# Tuning an antibody Fv against sarcosine oxidase subunit delta

The target is sarcosine oxidase subunit delta from Streptomyces: MPDYIHCPNCPEKKPQPFSKVGPQEARFINEARGVQDGHGWWRCESRTPKGRCLWVQPHWRQAKGFSLPETFR

The starting Fv, numbered sequentially along each chain: VH: QVQLQQSGPRLVRPSQTLSLTCAISGDSSDPYFYHWSWIRQSPSRGLEWLGRTFYRYGWLNDYAVSVKSRITVNPDTSRNQFTLQLNSVTPEDTALYYCARKHQNEPYFDIWGQGTLVTVSS VL: QSALTQPASVSGSPGQSITISCTGTSSNIGDDDDVSWYQQHPDKAPKVLLYEDSKRLSGVSSRFSGSKSGNTASLTISGLQAEDQADYHCSSYDEEVGIVFGGGTKLTVL

Modelled complex:
Amino acid sequence: MPDYIHCPNCPEKKPQPFSKVGPQEARFINEARGVQDGHGWWRCESRTPKGRCLWVQPHWRQAKGFSLPETFR
Amino acid sequence: QVQLQQSGPRLVRPSQTLSLTCAISGDSSDPYFYHWSWIRQSPSRGLEWLGRTFYRYGWLNDYAVSVKSRITVNPDTSRNQFTLQLNSVTPEDTALYYCARKHQNEPYFDIWGQGTLVTVSS
Amino acid sequence: QSALTQPASVSGSPGQSITISCTGTSSNIGDDDDVSWYQQHPDKAPKVLLYEDSKRLSGVSSRFSGSKSGNTASLTISGLQAEDQADYHCSSYDEEVGIVFGGGTKLTVL
Repeated sequence: MPDYIHCPNCPEKKPQPFSKVGPQEARFINEARGVQDGHGWWRCESRTPKGRCLWVQPHWRQAKGFSLPETFR
Repeated sequence: QVQLQQSGPRLVRPSQTLSLTCAISGDSSDPYFYHWSWIRQSPSRGLEWLGRTFYRYGWLNDYAVSVKSRITVNPDTSRNQFTLQLNSVTPEDTALYYCARKHQNEPYFDIWGQGTLVTVSS
Repeated sequence: QSALTQPASVSGSPGQSITISCTGTSSNIGDDDDVSWYQQHPDKAPKVLLYEDSKRLSGVSSRFSGSKSGNTASLTISGLQAEDQADYHCSSYDEEVGIVFGGGTKLTVL
């Protein structure tokens, strides 16, 4: 079930759908951040004019989030 | 200071519809940043989340699978309230019903209503 | 049945420490920090104590602490006091179901 929370990559303050990341995102997050909990992160699933949103974060820690590379669109 | 005040009947017959209202009072300047939920409590099941309403391109709903076919949660922003309707009740729906809010960015329900004990009995 | 499993009751004496467990599955208690803990006194609504597994809300005593290992979260209350006698509920976010709660634990302070 997606959760609905704020996404900093989306232009409005209304909640956006987030789902847990898949294995490829989790591996990238682990490498990029030097962490081991990438499977616990969530990705914004909103569609933007450029395509699928790239924002990932720990469920409730937006300040730790970042955008995935364009290859994940 | 925000408060949630519940109202509705405490006795409902089997097969009827349970209807409850949750009124929001105090400084509720932005309901669009919160999810508005109904949660019930019984000795056999503990706390059970039933569903929520929240705003995204209009008001949307998420419902627990266990009640999805029977539940409706409606916002009424003009009256600063939201409602629960649970159709076709049985004695297993006897519970203490709470409304509660959760900020979209927080994992917890920060404000709860006072609770309404609803008995489903002939 | 509750999605998260808690012991039905726990007891302790004033000044002692107790731990309440909350066990789920990989779909609800795992790598993310989704566990919250609520205290509920008789005839009152639940009140959140901890969130994100171990963070205390402002004003919550440091006697309350949280931890998680595998699929089990734990609430520890040290220095038990009479006013700690209450029901305690855990909650988490399940990938498939959404918000889930434990069955609750009645703490008795003897």

Every structure and binding outcome here is computed, not measured.

## 1. Heavy-chain Phe33Asp and Phe54Lys

Phe33 rests against target Lys13, and Phe54 against target Tyr4. In this variant, the predicted interaction is greatly weakened. No reliable pose emerges, so we can only suspect that trading rings for charges spoils the packing at one or both sites. The starting design remains the baseline.

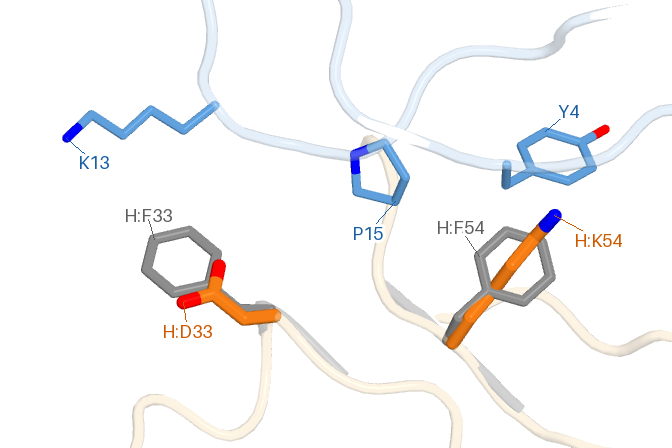
Heavy-chain Phe33Asp and Phe54Lys laid onto the earlier pose, with old side chains gray, new ones orange, and target Tyr4, Lys13 and Pro15 blue. Dashes in these pictures mark polar contacts in a single prediction; the text goes by what most predictions agree on, which may be fewer bonds.

## 2. Heavy-chain Arg56Lys and Gln104Leu

Arg56 lies against target Tyr4, Gln16 and Pro17, hydrogen-bonding to Gln16 and the Pro15 backbone. Gln104 bonds to the backbone of target His6 and Lys13. The variant's modelled grip is far looser than before, and its pose is uncertain. One possible cost is that lysine keeps arginine's charge without its spread of hydrogen-bond donors.

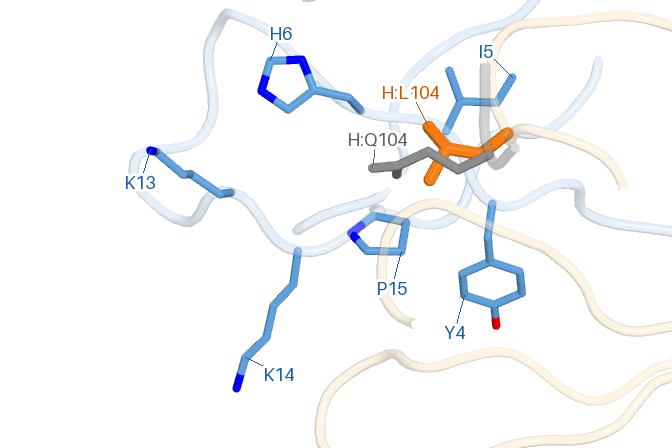
Heavy-chain Gln104Leu near target His6, Lys13 and Pro15.

## 3. Light-chain Asp32Glu and Tyr93Ala

Asp32 forms a salt bridge with target Lys20, while Tyr93 contacts target Asp3, Trp42 and His59 and bonds to the Pro2 backbone. Computationally, this variant binds very unfavorably compared with the baseline. It cannot be placed with confidence, but removing the tyrosine ring plausibly leaves a gap.

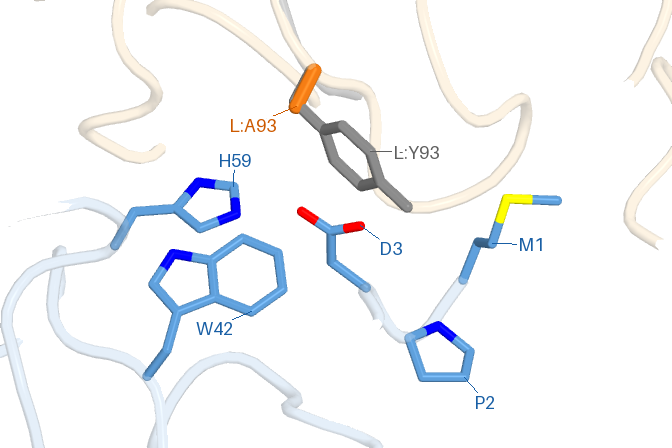
Light-chain Tyr93Ala laid onto the earlier pose, with target Pro2, Asp3, Trp42 and His59.

## 4. Heavy-chain Arg56Tyr and Gln104Thr

Both original residues hydrogen-bond to the target's backbone, Arg56 at Pro15 and Gln104 at His6 and Lys13. The Fv bearing these replacements is predicted to stick worse than the baseline. Lost hydrogen bonds may be responsible, though there is no dependable pose to check.

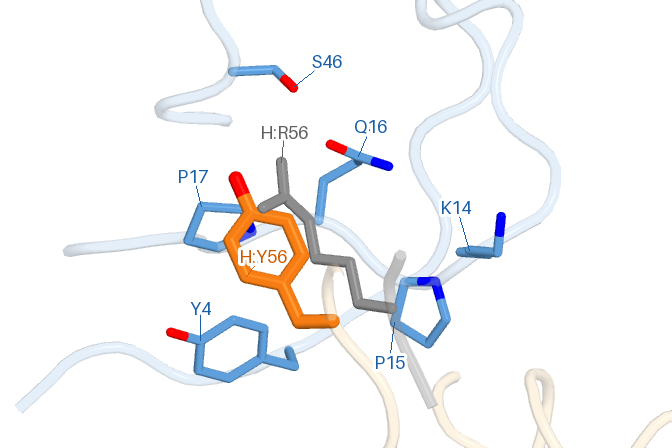
Heavy-chain Arg56Tyr beside target Tyr4, Pro15, Gln16 and Pro17.

## 5. Heavy-chain Phe33Asp and Gln104Val

Phe33 leans on target Lys13, and Gln104 reaches target His6, Lys13 and Pro15. Swap in aspartate and valine, and the Fv ends up a stronger predicted binder, becoming the baseline.

Val104 sits against target His6, Asp33 grazes it, and heavy-chain Asn105 gains packing and another hydrogen bond there. A compact side chain at 104 may help the loop settle around that histidine. Phe33Asp also appears in variant 1, which makes Phe54Lys the likelier culprit there.

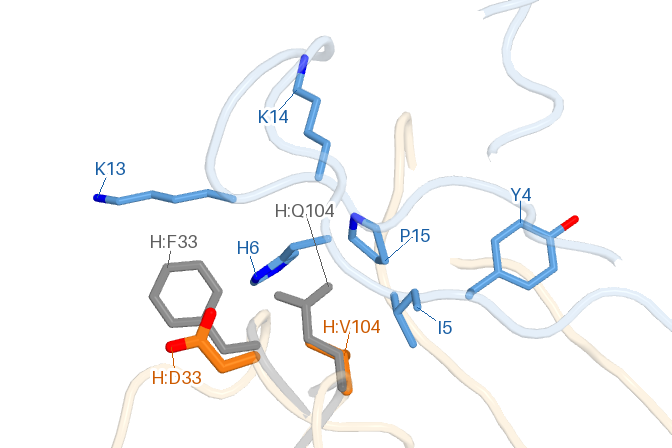
Heavy-chain Phe33Asp and Gln104Val around target His6, Lys13 and Pro15.

## 6. Heavy-chain Ser28Leu and Val104Ser

Ser28 has no lasting target contact, while Val104 presses on target His6. Put simply, these replacements make the modelled Fv stick less tightly. Leu28 also lacks a steady partner, and Ser104 only brushes target Tyr4, Ile5, Pro15 and Trp60. Losing valine's nonpolar packing is the likely cost.

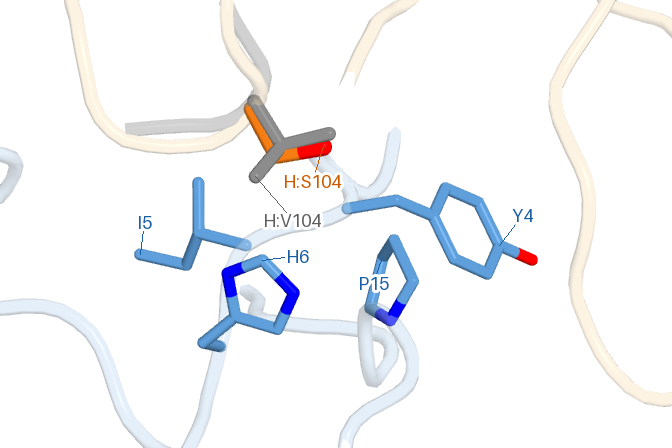
Heavy-chain Val104Ser with target Tyr4, Ile5, His6 and Pro15.

## 7. Heavy-chain Asn105Gln and light-chain Val97Arg

Asn105 bonds to both the backbone and side chain of target His6, and Val97 skims target Met1. In this variant, the predicted interaction is strengthened, and both replacements carry forward.

Gln105 keeps the backbone bond and packing on His6, while Arg97 still hardly meets Met1. Elsewhere, heavy-chain Asp30 gains a salt bridge to target Lys13, and heavy-chain Tyr32 settles against Lys13 and Lys14. The benefit may be indirect, and neither replacement can claim it alone.

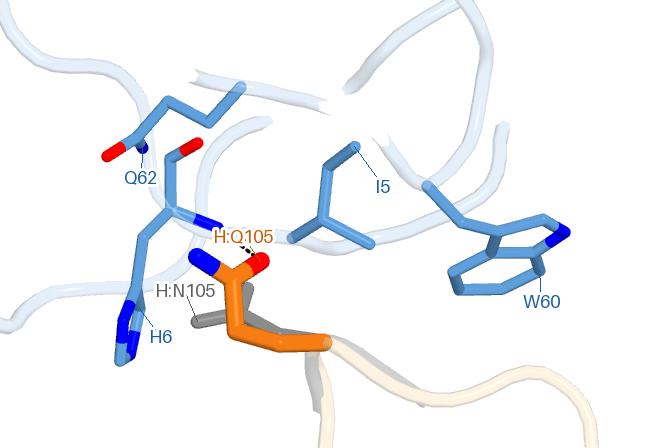
Heavy-chain Asn105Gln near target Ile5, His6, Trp60 and Gln62.

## 8. Heavy-chain Tyr32Asn and light-chain Tyr93His

Tyr32 lies along target Lys13, Lys14 and Pro15. Tyr93 bonds to the backbone of target Met1 and Pro2 and touches Asp3, Trp42 and His59. The variant's computed grip is much looser than before. Asn32 loses steady contact, and His93 retains only Trp42 and His59. Both smaller side chains probably lack tyrosine's reach.

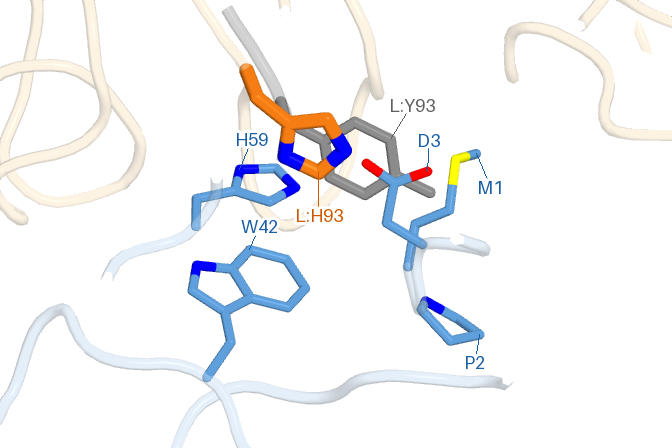
Light-chain Tyr93His among target Met1, Pro2, Asp3, Trp42 and His59.

## 9. Heavy-chain Arg56Tyr and Gln105Ser

Arg56 now bonds to target Gln16, Ser46 and the Pro15 backbone, and Gln105 to the target's His6 backbone. Computationally, the variant binds far less favorably than the baseline. Tyr56 rests on target Tyr4, Gln16 and Pro17, while Ser105 just grazes His6 and Trp60. Neither hydrogen-bonds to the target, suggesting that packing alone cannot replace those links.

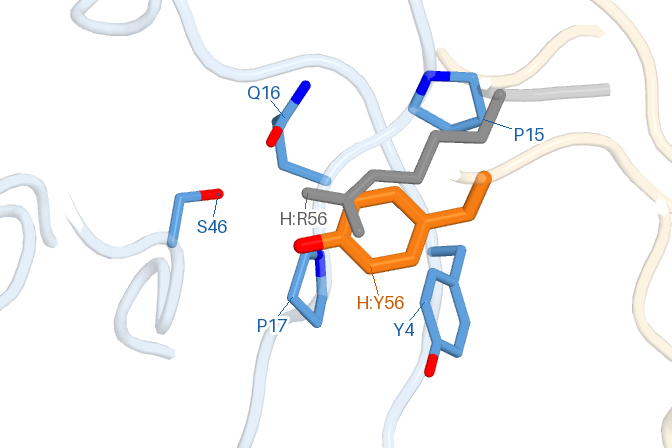
Heavy-chain Arg56Tyr with target Tyr4, Pro15, Gln16, Pro17 and Ser46.

## 10. Heavy-chain Asp33Lys and light-chain Asp34Thr

Heavy-chain Asp33 brushes target His6, and light-chain Asp34 hydrogen-bonds to target His59 and Trp60. The Fv bearing both replacements is expected to stick about as well as the baseline, which stays in place.

Lys33 finds no steady partner, and Thr34 leans on Trp60. Neighbors may compensate: light-chain Asp33 picks up target His59, and light-chain Asp31 pairs with target Lys20.

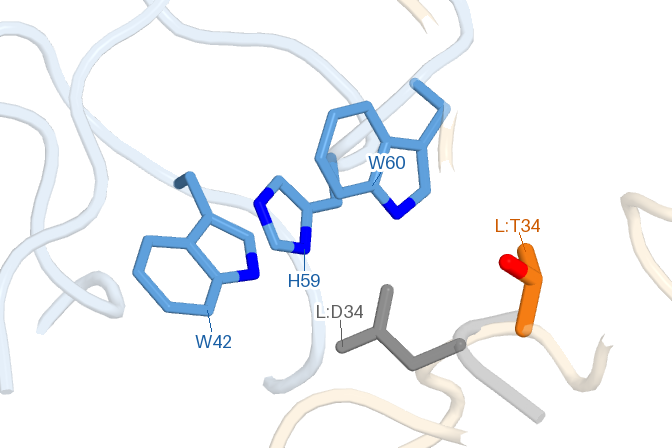
Light-chain Asp34Thr beside target Trp42, His59 and Trp60.

## 11. Light-chain Tyr93Phe and Gly98Tyr

Tyr93 bonds to the backbone of target Met1 and Pro2, while Gly98 scarcely reaches Met1. Swap in this pair and the Fv ends up a much weaker predicted binder. Phe93 keeps target Asp3 and His59 but loses Trp42 and the hydrogen bonds, and Tyr98 meets Met1. The missing hydroxyl is a likely cause, although bulk in place of glycine could also strain the loop.

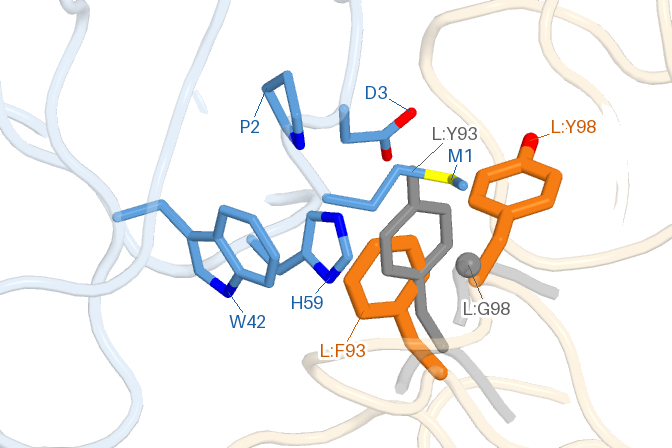
Light-chain Tyr93Phe and Gly98Tyr around target Met1, Pro2, Asp3, Trp42 and His59.

## 12. Light-chain Asp32Tyr and Lys55Gln

Asp32 pairs with target Lys20 and touches Gly40, while Lys55 puts a positive charge near target Arg61. Put simply, these replacements make the Fv stick more tightly in the prediction, and it becomes the baseline.

Tyr32 lies against target Asp37 and His39, and Gln55 has no stable contact. Light-chain Asp31 takes over the Lys20 salt bridge, and light-chain Asp33 bonds to target His59. New packing and relief of charge repulsion could both contribute.

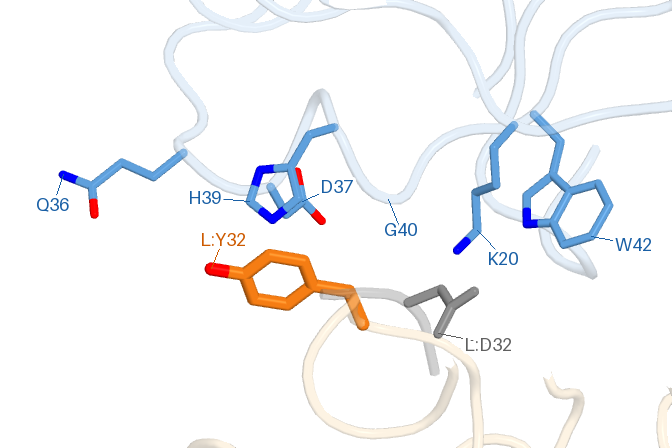
Light-chain Asp32Tyr near target Lys20, Asp37, His39 and Gly40.

## 13. Heavy-chain Ser29Gly and Gln105Asn

Ser29 has no regular partner, and Gln105 holds target His6. The variant's predicted grip is about as tight as before, so the baseline stands. Gly29 remains unengaged. Asn105 adds a bond to the His6 side chain, while heavy-chain Tyr32 loses its packing along target Lys13 to Pro15. These shifts may cancel, and either amide seems workable at 105.

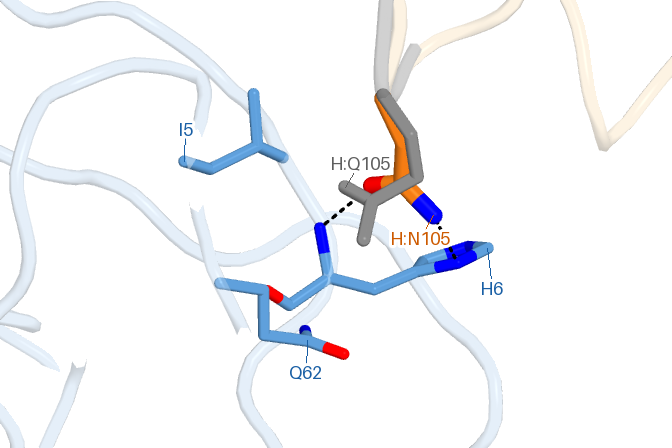
Heavy-chain Gln105Asn with target Ile5, His6 and Gln62.

## 14. Heavy-chain Phe54Ile and Val104Asp

Phe54 contacts target Tyr4, and Val104 target His6. Computationally, this variant compares very unfavorably with the baseline. Ile54 keeps Tyr4 and adds target Pro15, whereas Asp104 leaves His6 for Ile5 and Pro15. A charge among those nonpolar side chains is probably costly, though isoleucine may share the blame.

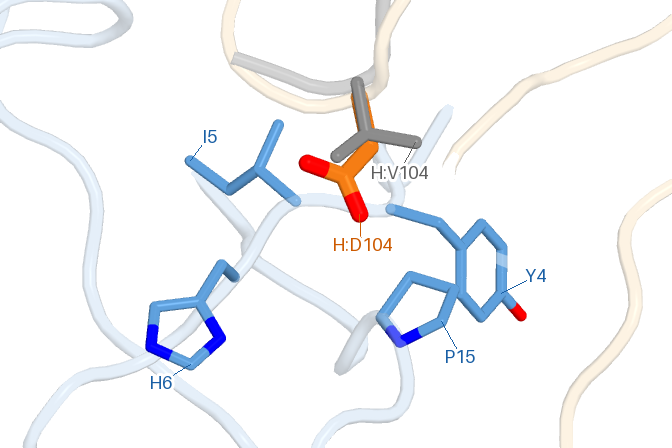
Heavy-chain Val104Asp among target Tyr4, Ile5, His6 and Pro15.

## 15. Light-chain Asn28Asp and Asp31Pro

Asn28 makes no persistent contact, but Asp31 pairs with target Lys20 and hydrogen-bonds to His39. The Fv bearing these replacements is predicted to stick worse than the baseline. Asp28 finds no partner, and Pro31 offers only packing against target His39 and Gly40. Light-chain Tyr32 and Asp33 also lose target Asp37 and His59, respectively, suggesting that proline reshapes the loop as well as removing a salt bridge.

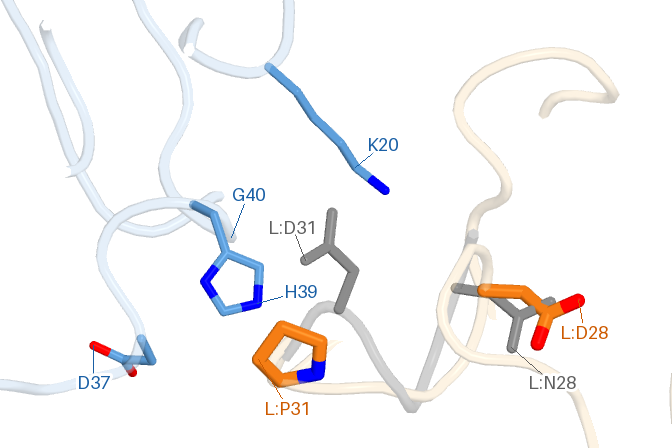
Light-chain Asn28Asp and Asp31Pro near target Lys20, Asp37, His39 and Gly40.

## 16. Heavy-chain Phe54Leu and light-chain Tyr32Gln

Phe54 touches target Tyr4, while Tyr32 spans target Asp37 and His39. Swap in leucine and glutamine, and predicted binding ends up much like that of the baseline, which is retained. Leu54 keeps Tyr4, joined by heavy-chain Leu60, and Gln32 keeps Asp37. Neither position appears to require an aromatic ring.

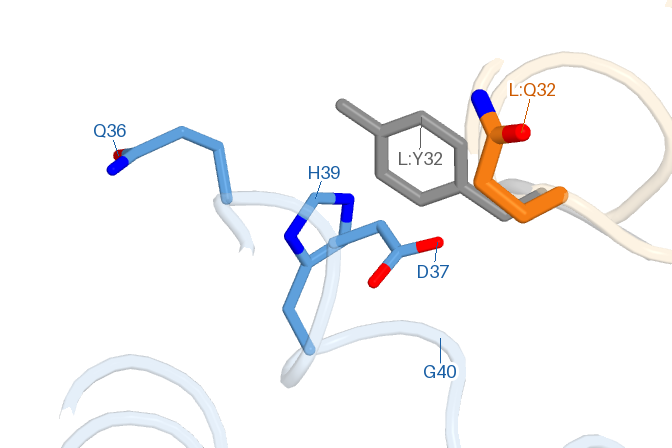
Light-chain Tyr32Gln beside target Gln36, Asp37, His39 and Gly40.

## What this target wants from a binder

The best design is variant 12, predicted to bind far better than the start. It carries heavy-chain Phe33Asp, Gln104Val and Asn105Gln, plus light-chain Asp32Tyr, Lys55Gln and Val97Arg.

Its sequence: VH: QVQLQQSGPRLVRPSQTLSLTCAISGDSSDPYDYHWSWIRQSPSRGLEWLGRTFYRYGWLNDYAVSVKSRITVNPDTSRNQFTLQLNSVTPEDTALYYCARKHVQEPYFDIWGQGTLVTVSS VL: QSALTQPASVSGSPGQSITISCTGTSSNIGDYDDVSWYQQHPDKAPKVLLYEDSQRLSGVSSRFSGSKSGNTASLTISGLQAEDQADYHCSSYDEERGIVFGGGTKLTVL

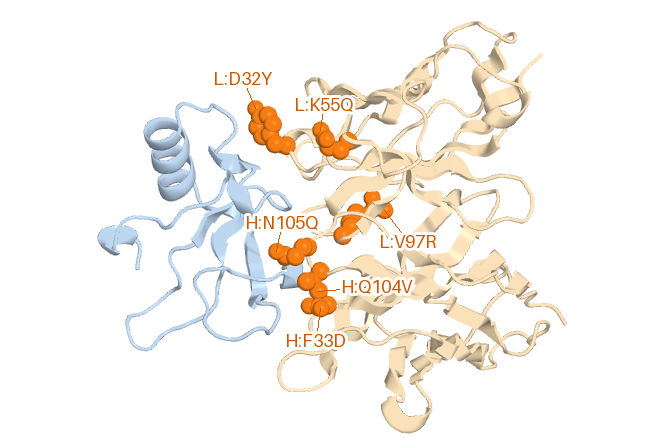
The final complex, with the target pale blue, the binder pale orange and side chains that differ from the start as orange spheres.

Because the replacements come in pairs, preferences at single positions are inferences. On the heavy chain, the predictions favor compact, nonpolar Val104 and an amide at 105 against target His6. They also favor phenylalanine or leucine at 54 against target Tyr4, and Arg56 bonding to target Pro15 and Gln16. Heavy-chain position 33 seems to tolerate either charge.

On the light chain, they favor Tyr93, with both ring and hydroxyl, at the target's N-terminus. Acidic residues in the loop spanning 31 to 34 suit target Lys20, His59 and Trp60. With light-chain Asp31 serving Lys20, position 32 accepts tyrosine or glutamine, and a neutral residue at 55 avoids repelling target Arg61.

The predictions discourage lysine at heavy-chain 54, serine or aspartate at heavy-chain 104, proline at light-chain 31, and giving up the hydrogen bonds that heavy-chain 56 and 105 and light-chain 93 make to the target's backbone.